Q: The target is a rhodanese-like domain-containing protein from a Chloroflexota bacterium: MIQEVDLQRAKELIGEGIPIVDVREQRDYDSAHVPGAVHIPLNDILMDTSILPEGDILFVCNVGVTSRVASEMALAAGRANVYNMSDGTKGWVAEGNPVDSA

The starting nanobody, numbered sequentially like the target, is: QVQLQESGGGLVQAGSSLRLACAATGSGFRITFAGWYRQAPGKQRGMVAIIADDGATDYADSVKGRFTISRDNAKNTVYLQMNSLKPEDTATYYCHAVTRRLTAGGLIIKLYWGQGTQVTVSS

In silico complex, binder last:
Amino acid sequence: MIQEVDLQRAKELIGEGIPIVDVREQRDYDSAHVPGAVHIPLNDILMDTSILPEGDILFVCNVGVTSRVASEMALAAGRANVYNMSDGTKGWVAEGNPVDSA
Amino acid sequence: QVQLQESGGGLVQAGSSLRLACAATGSGFRITFAGWYRQAPGKQRGMVAIIADDGATDYADSVKGRFTISRDNAKNTVYLQMNSLKPEDTATYYCHAVTRRLTAGGLIIKLYWGQGTQVTVSS
């Protein structure tokens, strides 16, 4: 089962060094993304899960829907722990957290 | 196995509406996630709209408020209602589905793409 995490838990995982994968389209990623997030569009993950970082992963999209699918694919591919940021980048921004751009 | 067939594309004038349908055929599966992606000439394929099995949706900013995704689980069909079409909506539209099947050996998750349906919006 995917671990759905709220923003507080997501910040804890990020502080512990979990790789962050942003699965949105290029334009959204370039506009604003969680600092440190690596951009791997969902379509690319669905075609080949081997492109994902090793170990546990925190997946992020806009509102947690697309990233949940990426989390399911990673889990099915044999990952032990996968995390989905349920509030997404929109929730992250709405809370006033910092973002990076392109 | 599972096959996705898109329909409902065509050539329309700006401001018109179209309704795309994506029918999933096959046996022994449940769609856990479905979406519509589009690709214009010279562009990368991009997300248009997605819908999860719990009804949660997301839309590309460029279509929000104009397009509505829905699903009919009894028919294994996903729909995209496209209102107020613009020339920039011109693209090949692809249905995408992630299926889930529980077997004696465990959970199987697979992805499928449709063949694509052309939408052309003239000014």

A: All structures and binding effects discussed here are predicted by computation rather than measured in a laboratory.

Q: What comes of the binder substitutions p.Asp58Glu in CDR2 and p.Ile109Val in CDR3?

A: The variant performs about the same in silico, so the parent sequence, the best design so far, stays. Asp58 packs against target Val63; the longer Glu58 also reaches Val65 and hydrogen-bonds to Thr66, including its backbone. Val109 keeps target Ala76 but loses Glu72, and binder Trp113 leaves target Asn43. Gains and losses may cancel.

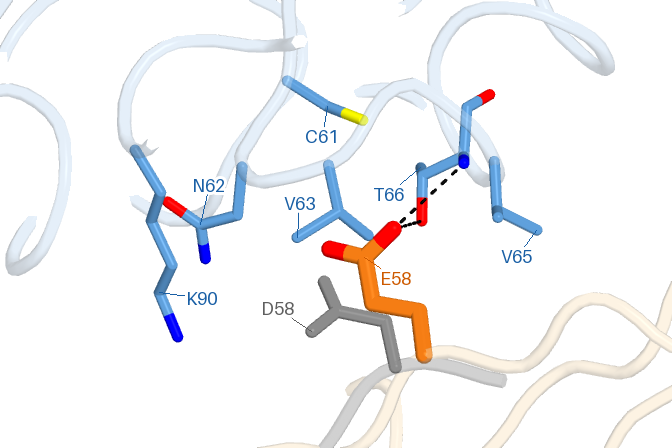
The p.Asp58Glu site beside target Val63, Val65 and Thr66, with the old side chain gray, the new one orange and target residues blue. Only one of the repeated predictions is pictured each time, with dashes for its possible hydrogen bonds; only those that persist from model to model count as bonds in the text.

Q: How about p.Ile50Met in CDR2 with p.Leu111Asp in CDR3?

A: They draw level with the parent sequence in silico and are not kept. Met50 retains isoleucine's contacts with target Val65 and Thr66 and adds Val69, while position 111 trades target Leu46 for Met73. Binder Trp113 shifts from target Asn43 to Leu46, perhaps covering for the missing leucine.

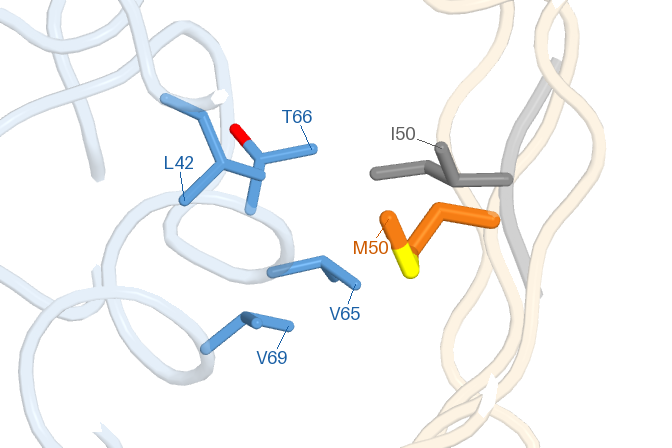
The p.Ile50Met site with target Leu42, Val65, Thr66 and Val69.

Q: What do p.Ala56His and p.Asp58Gln do in CDR2?

A: This pair underperforms in silico. Ala56 grazed target Val65 and Asp58 rested on Val63, but the variant has no reliably predicted binding position. Added bulk at 56 or lost charge at 58 could be responsible.

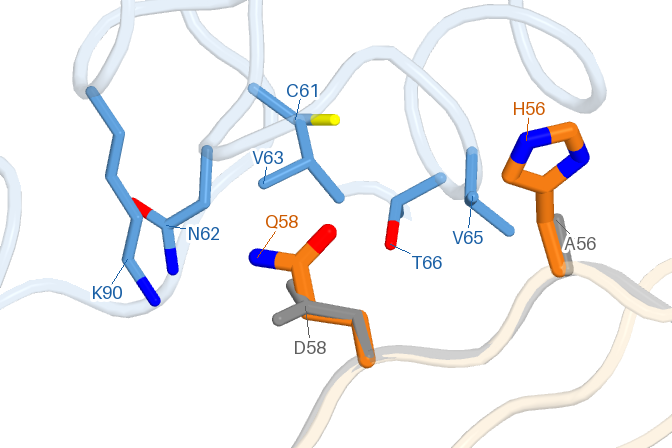
Substitutions p.Asp58Gln and p.Ala56His, overlaid on the parent's pose near target Val63, Val65 and Thr66.

Q: And p.Ile50Val with p.Ala56Tyr?

A: The design underperforms heavily in silico, again without a dependable placement. Valine offers less surface to target Val65 and Thr66 than Ile50 did, while tyrosine may crowd the spot where Ala56 skimmed Val65.

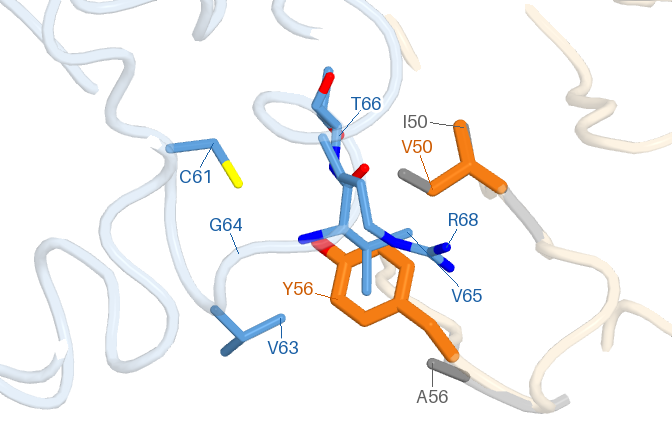
Substitutions p.Ile50Val and p.Ala56Tyr, overlaid on the parent's pose near target Val65, Thr66 and Arg68.

Q: What happens when p.Asp58Glu, p.Val98Leu, p.Ile109Val and p.Leu111Asn come together?

A: The combination outperforms by a wide margin in silico and becomes the parent sequence. Glu58 hydrogen-bonds to target Thr66 and the backbone of Val65 and Thr66, where a helix's opening turn should suit a carboxylate. In CDR3, Val98 only brushed target Leu46 and Val69, whereas Leu98 packs against Glu72 and Met73. Val109 keeps only target Ala76. Asn111 swaps packing on target Leu46 for a hydrogen bond to its backbone, and binder Tyr37 and Trp113 now pack against that leucine.

Since Glu58 and Val109 together made no difference earlier, Leu98, Asn111 or both probably matter, possibly in concert with them.

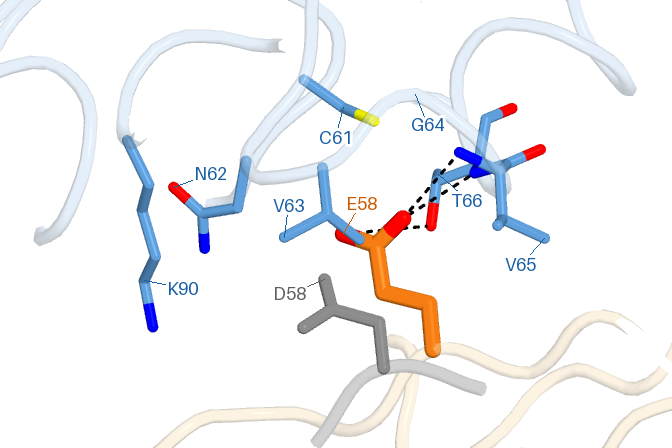
The p.Asp58Glu site with target Asn62, Val63, Val65 and Thr66.

Q: How do p.Arg100Ala and p.Val109Ile fare in CDR3?

A: They underperform in silico. Ala100 gives up arginine's salt bridge to target Glu72 and makes no lasting contact in return. Ile109 meets target Ala76 just as valine does, so the lost charge pair is the likelier cause.

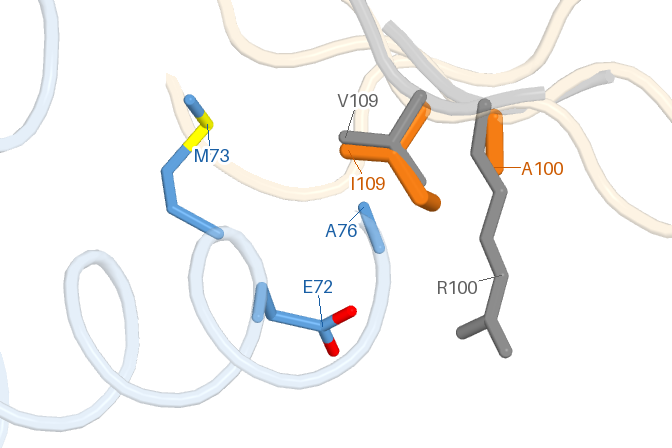
Substitutions p.Val109Ile and p.Arg100Ala with target Glu72, Met73 and Ala76.

Q: What about p.Thr57Asn in CDR2 with p.Val109Leu?

A: In silico, this variant underperforms the parent sequence. Position 57 still grazes target Val65, and 109 still packs against Ala76. However, binder Tyr37 loses target Leu46 and binder Leu98 loses target Glu72, suggesting a small shift in how the nanobody sits.

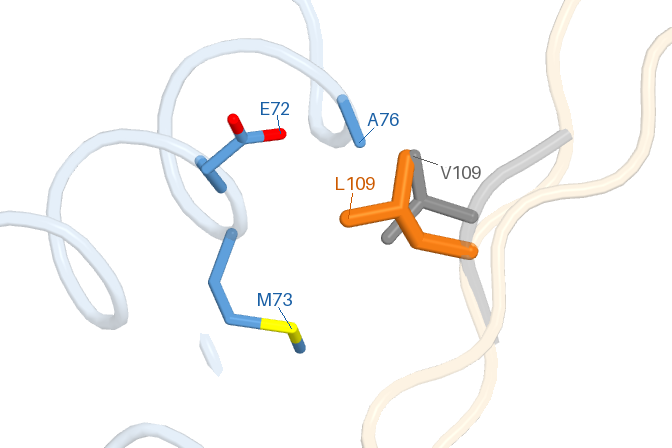
The p.Val109Leu site with target Glu72, Met73 and Ala76.

Q: What follows from p.Thr57Ser and p.Arg100Leu?

A: The result underperforms in silico. Serine brushes target Val65 as threonine does, but Leu100 cannot form arginine's salt bridge with target Glu72 and finds no stable partner. As with alanine, the missing positive charge is a plausible explanation.

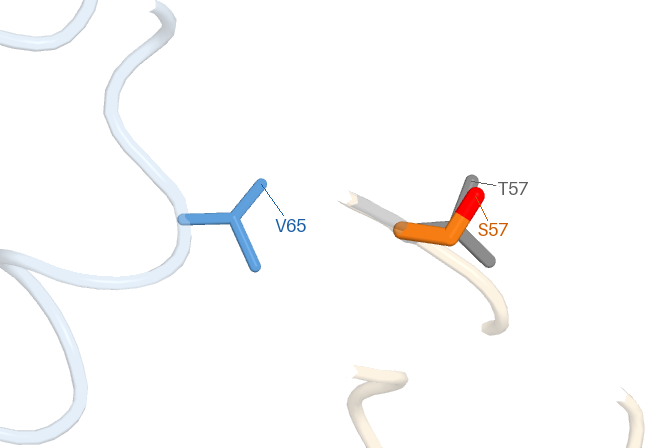
The p.Thr57Ser site beside target Val65.

Q: What is the effect of p.Ile50Tyr with p.Leu107Tyr in CDR3?

A: This pair outperforms in silico, giving a new parent sequence. Tyr50 keeps isoleucine's contacts with target Thr66 and Val69 and extends to Leu42, plausibly covering more of this largely nonpolar patch. Binder Glu58 gains packing on target Thr66, although binder Tyr37 leaves target Leu46 and binder Met47 loses its backbone hydrogen bond to target Glu25. Neither residue at 107 touches the target consistently, which points toward Tyr50 without isolating it.

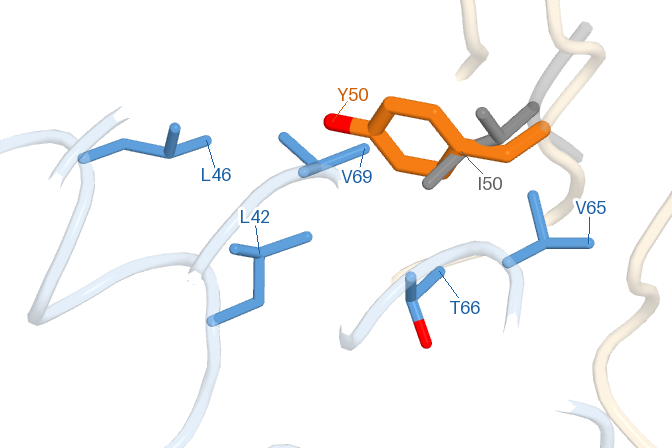
The p.Ile50Tyr site with target Leu42, Leu46, Thr66 and Val69.

Q: How does the design respond to p.Tyr50Glu and p.Asn111Phe?

A: It underperforms sharply in silico. Glu50 only skims target Leu42, Thr66 and Val69, where tyrosine packed, and a charge is probably costly among those side chains. Phe111 packs against target Leu46 and Met73, which asparagine only grazes in the parent sequence, but binder His96 loses target Leu46.

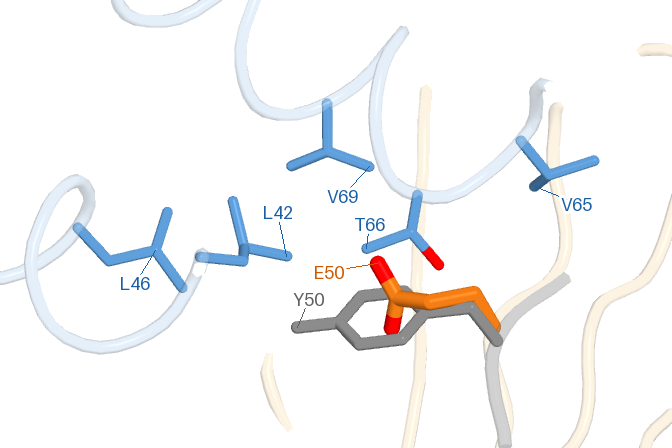
The p.Tyr50Glu site with target Leu42, Val65, Thr66 and Val69.

Q: And p.Phe33His in CDR1 with p.Tyr50Ile?

A: These substitutions underperform in silico. His33 keeps phenylalanine's contacts with target Arg68 and Val69 and adds Glu72, though its ring is more polar. Ile50 picks up target Val65 but no longer reaches Leu42, and binder Glu58 stops packing on target Thr66. That fits a benefit from tyrosine, but histidine may share the blame.

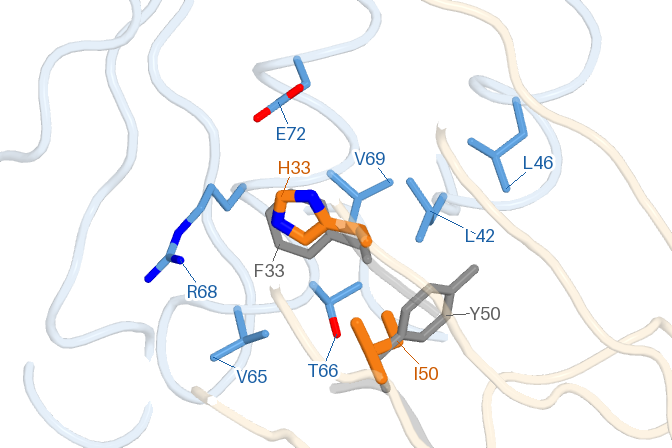
Substitutions p.Tyr50Ile and p.Phe33His with target Leu42, Val65, Arg68, Val69 and Glu72.

Q: What do p.Ala56Leu and p.Thr57Trp bring?

A: The variant underperforms in silico. Both positions remain marginal: 56 brushes target Val65 and now Arg68, while 57 still grazes Val63 and Val65. The extra bulk adds no firm packing, and the contacts do not explain the decline.

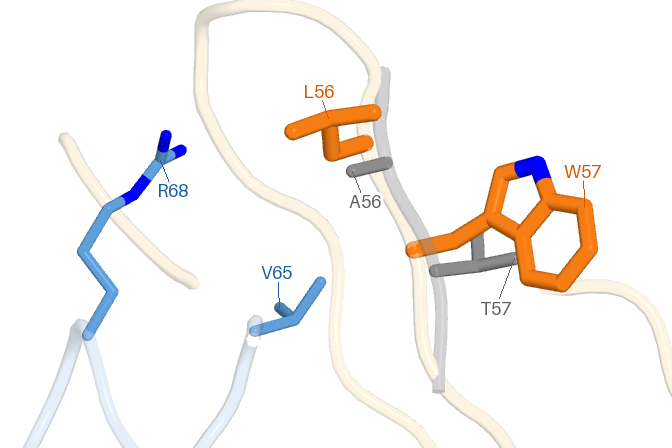
Substitutions p.Thr57Trp and p.Ala56Leu near target Val65 and Arg68.

Q: What happens with p.Glu58Asp and p.Leu98Val?

A: Restoring these starting residues yields a design that underperforms in silico. Asp58 still packs against target Val63 and Val65 but, one carbon shorter, loses the hydrogen bonds to Val65 and Thr66. Val98 only skims target Glu72 and Met73, where leucine packed. Reach seems to matter, though the two effects cannot be separated.

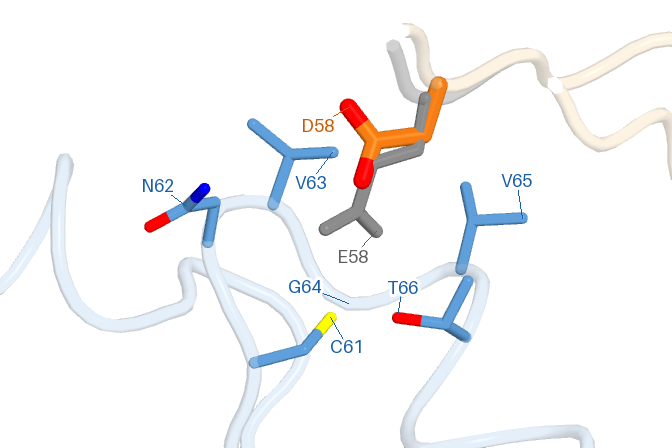
The p.Glu58Asp site with target Val63, Val65 and Thr66.

Q: How about p.Thr57Leu with p.Glu58Ser?

A: They underperform by a large margin in silico. Leu57 stays as peripheral to target Val63 and Val65 as threonine. Ser58 keeps only the packing on target Val65, so losing glutamate's hydrogen bonds is the likelier cause.

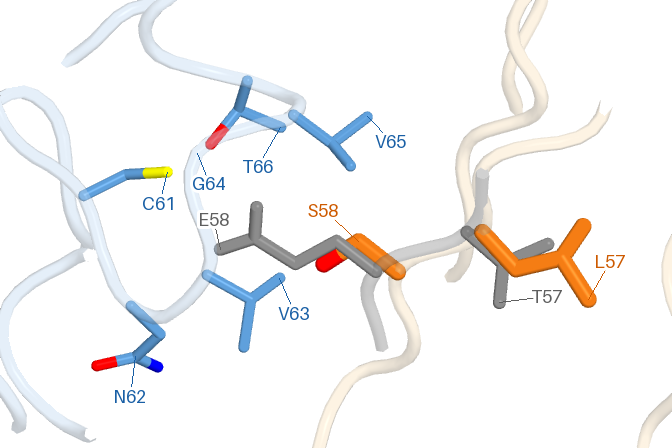
Substitutions p.Glu58Ser and p.Thr57Leu with target Val63, Val65 and Thr66.

Q: What comes of p.Phe33Ser and p.Leu98Phe?

A: In silico the pair underperforms severely, and no convincing complex emerges. Serine removes the ring that lay against target Arg68 and Val69, while phenylalanine may be too bulky for leucine's place against Glu72 and Met73. Either could unsettle the interface.

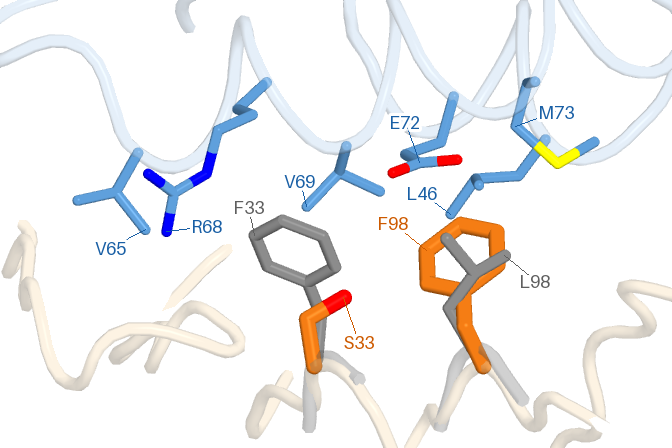
Substitutions p.Leu98Phe and p.Phe33Ser, overlaid on the parent's pose near target Arg68, Val69, Glu72 and Met73.

Q: What do p.Ala34Val in CDR1 and p.Gly55Asp in CDR2 do?

A: The variant outperforms in silico and takes over as the parent sequence. Neither position holds a contact with the target, before or after. Elsewhere, binder Phe33 gains target Val65, binder Tyr37 regains target Leu46, and binder Arg45 hydrogen-bonds to target Asn43, while binder Leu98 loses target Met73. An indirect effect on loop shape is possible, but the contacts do not establish a cause.

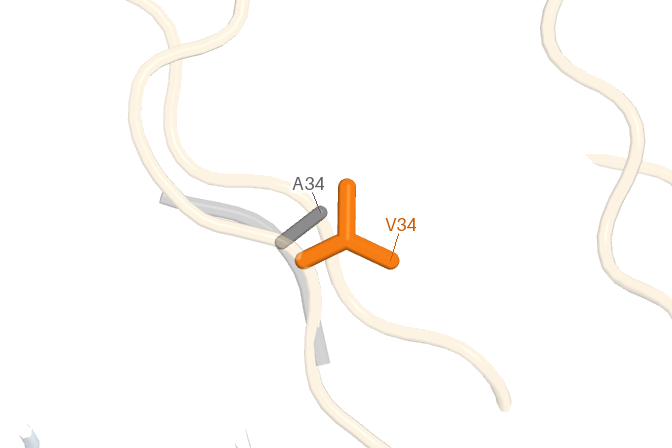
The p.Ala34Val site, with no target residue close enough to be drawn.

Q: How do p.Tyr50Lys and p.Thr57Arg fare?

A: They underperform drastically in silico, with no trustworthy binding position. Lysine replaces the ring that covered target Leu42, Thr66 and Val69, and arginine replaces a threonine that grazed Val63 and Val65. Like glutamate, lysine at 50 probably brings charge where it is poorly tolerated, though Arg57 may contribute.

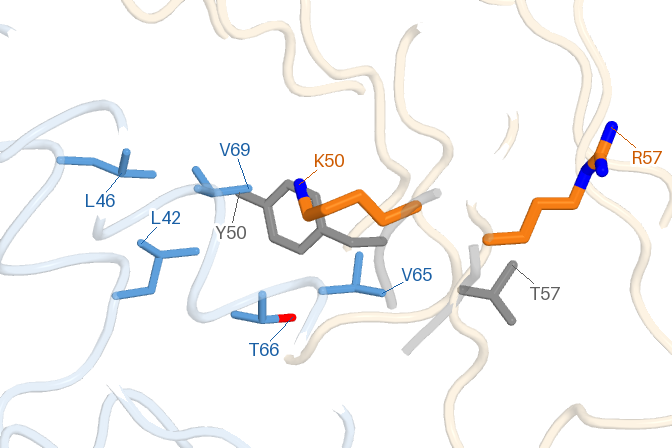
Substitutions p.Tyr50Lys and p.Thr57Arg, overlaid on the parent's pose near target Leu42, Thr66 and Val69.

Q: And p.Tyr50Trp with p.Thr57Ser?

A: This design underperforms in silico. Trp50 keeps tyrosine's three target partners and adds Leu46, while Ser57 remains marginal. Binder Leu98 gains target Val69 and Met73, but binder Phe33, Arg45 and Met47 lose contacts with target Val65, Asn43 and Glu25, respectively. The larger ring may displace its neighbors, or serine may carry its own cost.

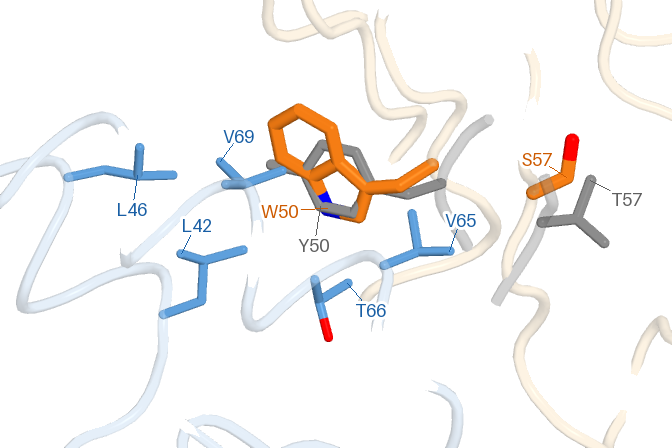
Substitutions p.Tyr50Trp and p.Thr57Ser with target Leu42, Leu46, Val65, Thr66 and Val69.

Q: Which design is best overall?

A: The one carrying p.Ala34Val, p.Ile50Tyr, p.Gly55Asp, p.Asp58Glu, p.Val98Leu, p.Leu107Tyr, p.Ile109Val and p.Leu111Asn. It far outperforms the starting nanobody in silico, with a confidently predicted interface.

Its sequence is: QVQLQESGGGLVQAGSSLRLACAATGSGFRITFVGWYRQAPGKQRGMVAYIADDDATEYADSVKGRFTISRDNAKNTVYLQMNSLKPEDTATYYCHALTRRLTAGGYIVKNYWGQGTQVTVSS

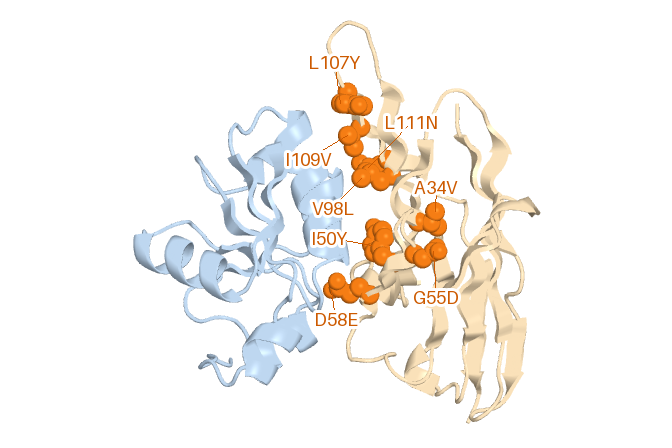
The whole final complex, with the target pale blue, the binder pale orange and side chains that differ from the start as orange spheres.

Q: What does this target want from a binder?

A: The predictions favor aromatic cover for the target's nonpolar helical surface: binder Tyr50 over Leu42, Thr66 and Val69, and binder Phe33 over Val65, Arg68 and Val69. They favor glutamate at binder position 58, long enough to hydrogen-bond to the target backbone from Asn62 into the helix at Thr66. Binder Arg100 and Asp54 supply opposite charges to target Glu72 and Arg68, though Asp54 is never varied.

Around these, the preferred design sets medium-sized nonpolar Leu98 against target Glu72, small Val109 against target Ala76, and polar Asn111 against the backbone of target Leu46, whose side chain meets binder Tyr37, His96 and Trp113.

Because substitutions always come in combination, individual effects remain inferences. The predictions nevertheless argue against charge at binder position 50, shorter side chains at 58, losing Phe33 or Arg100, enlarging Ala56, and replacing Thr57.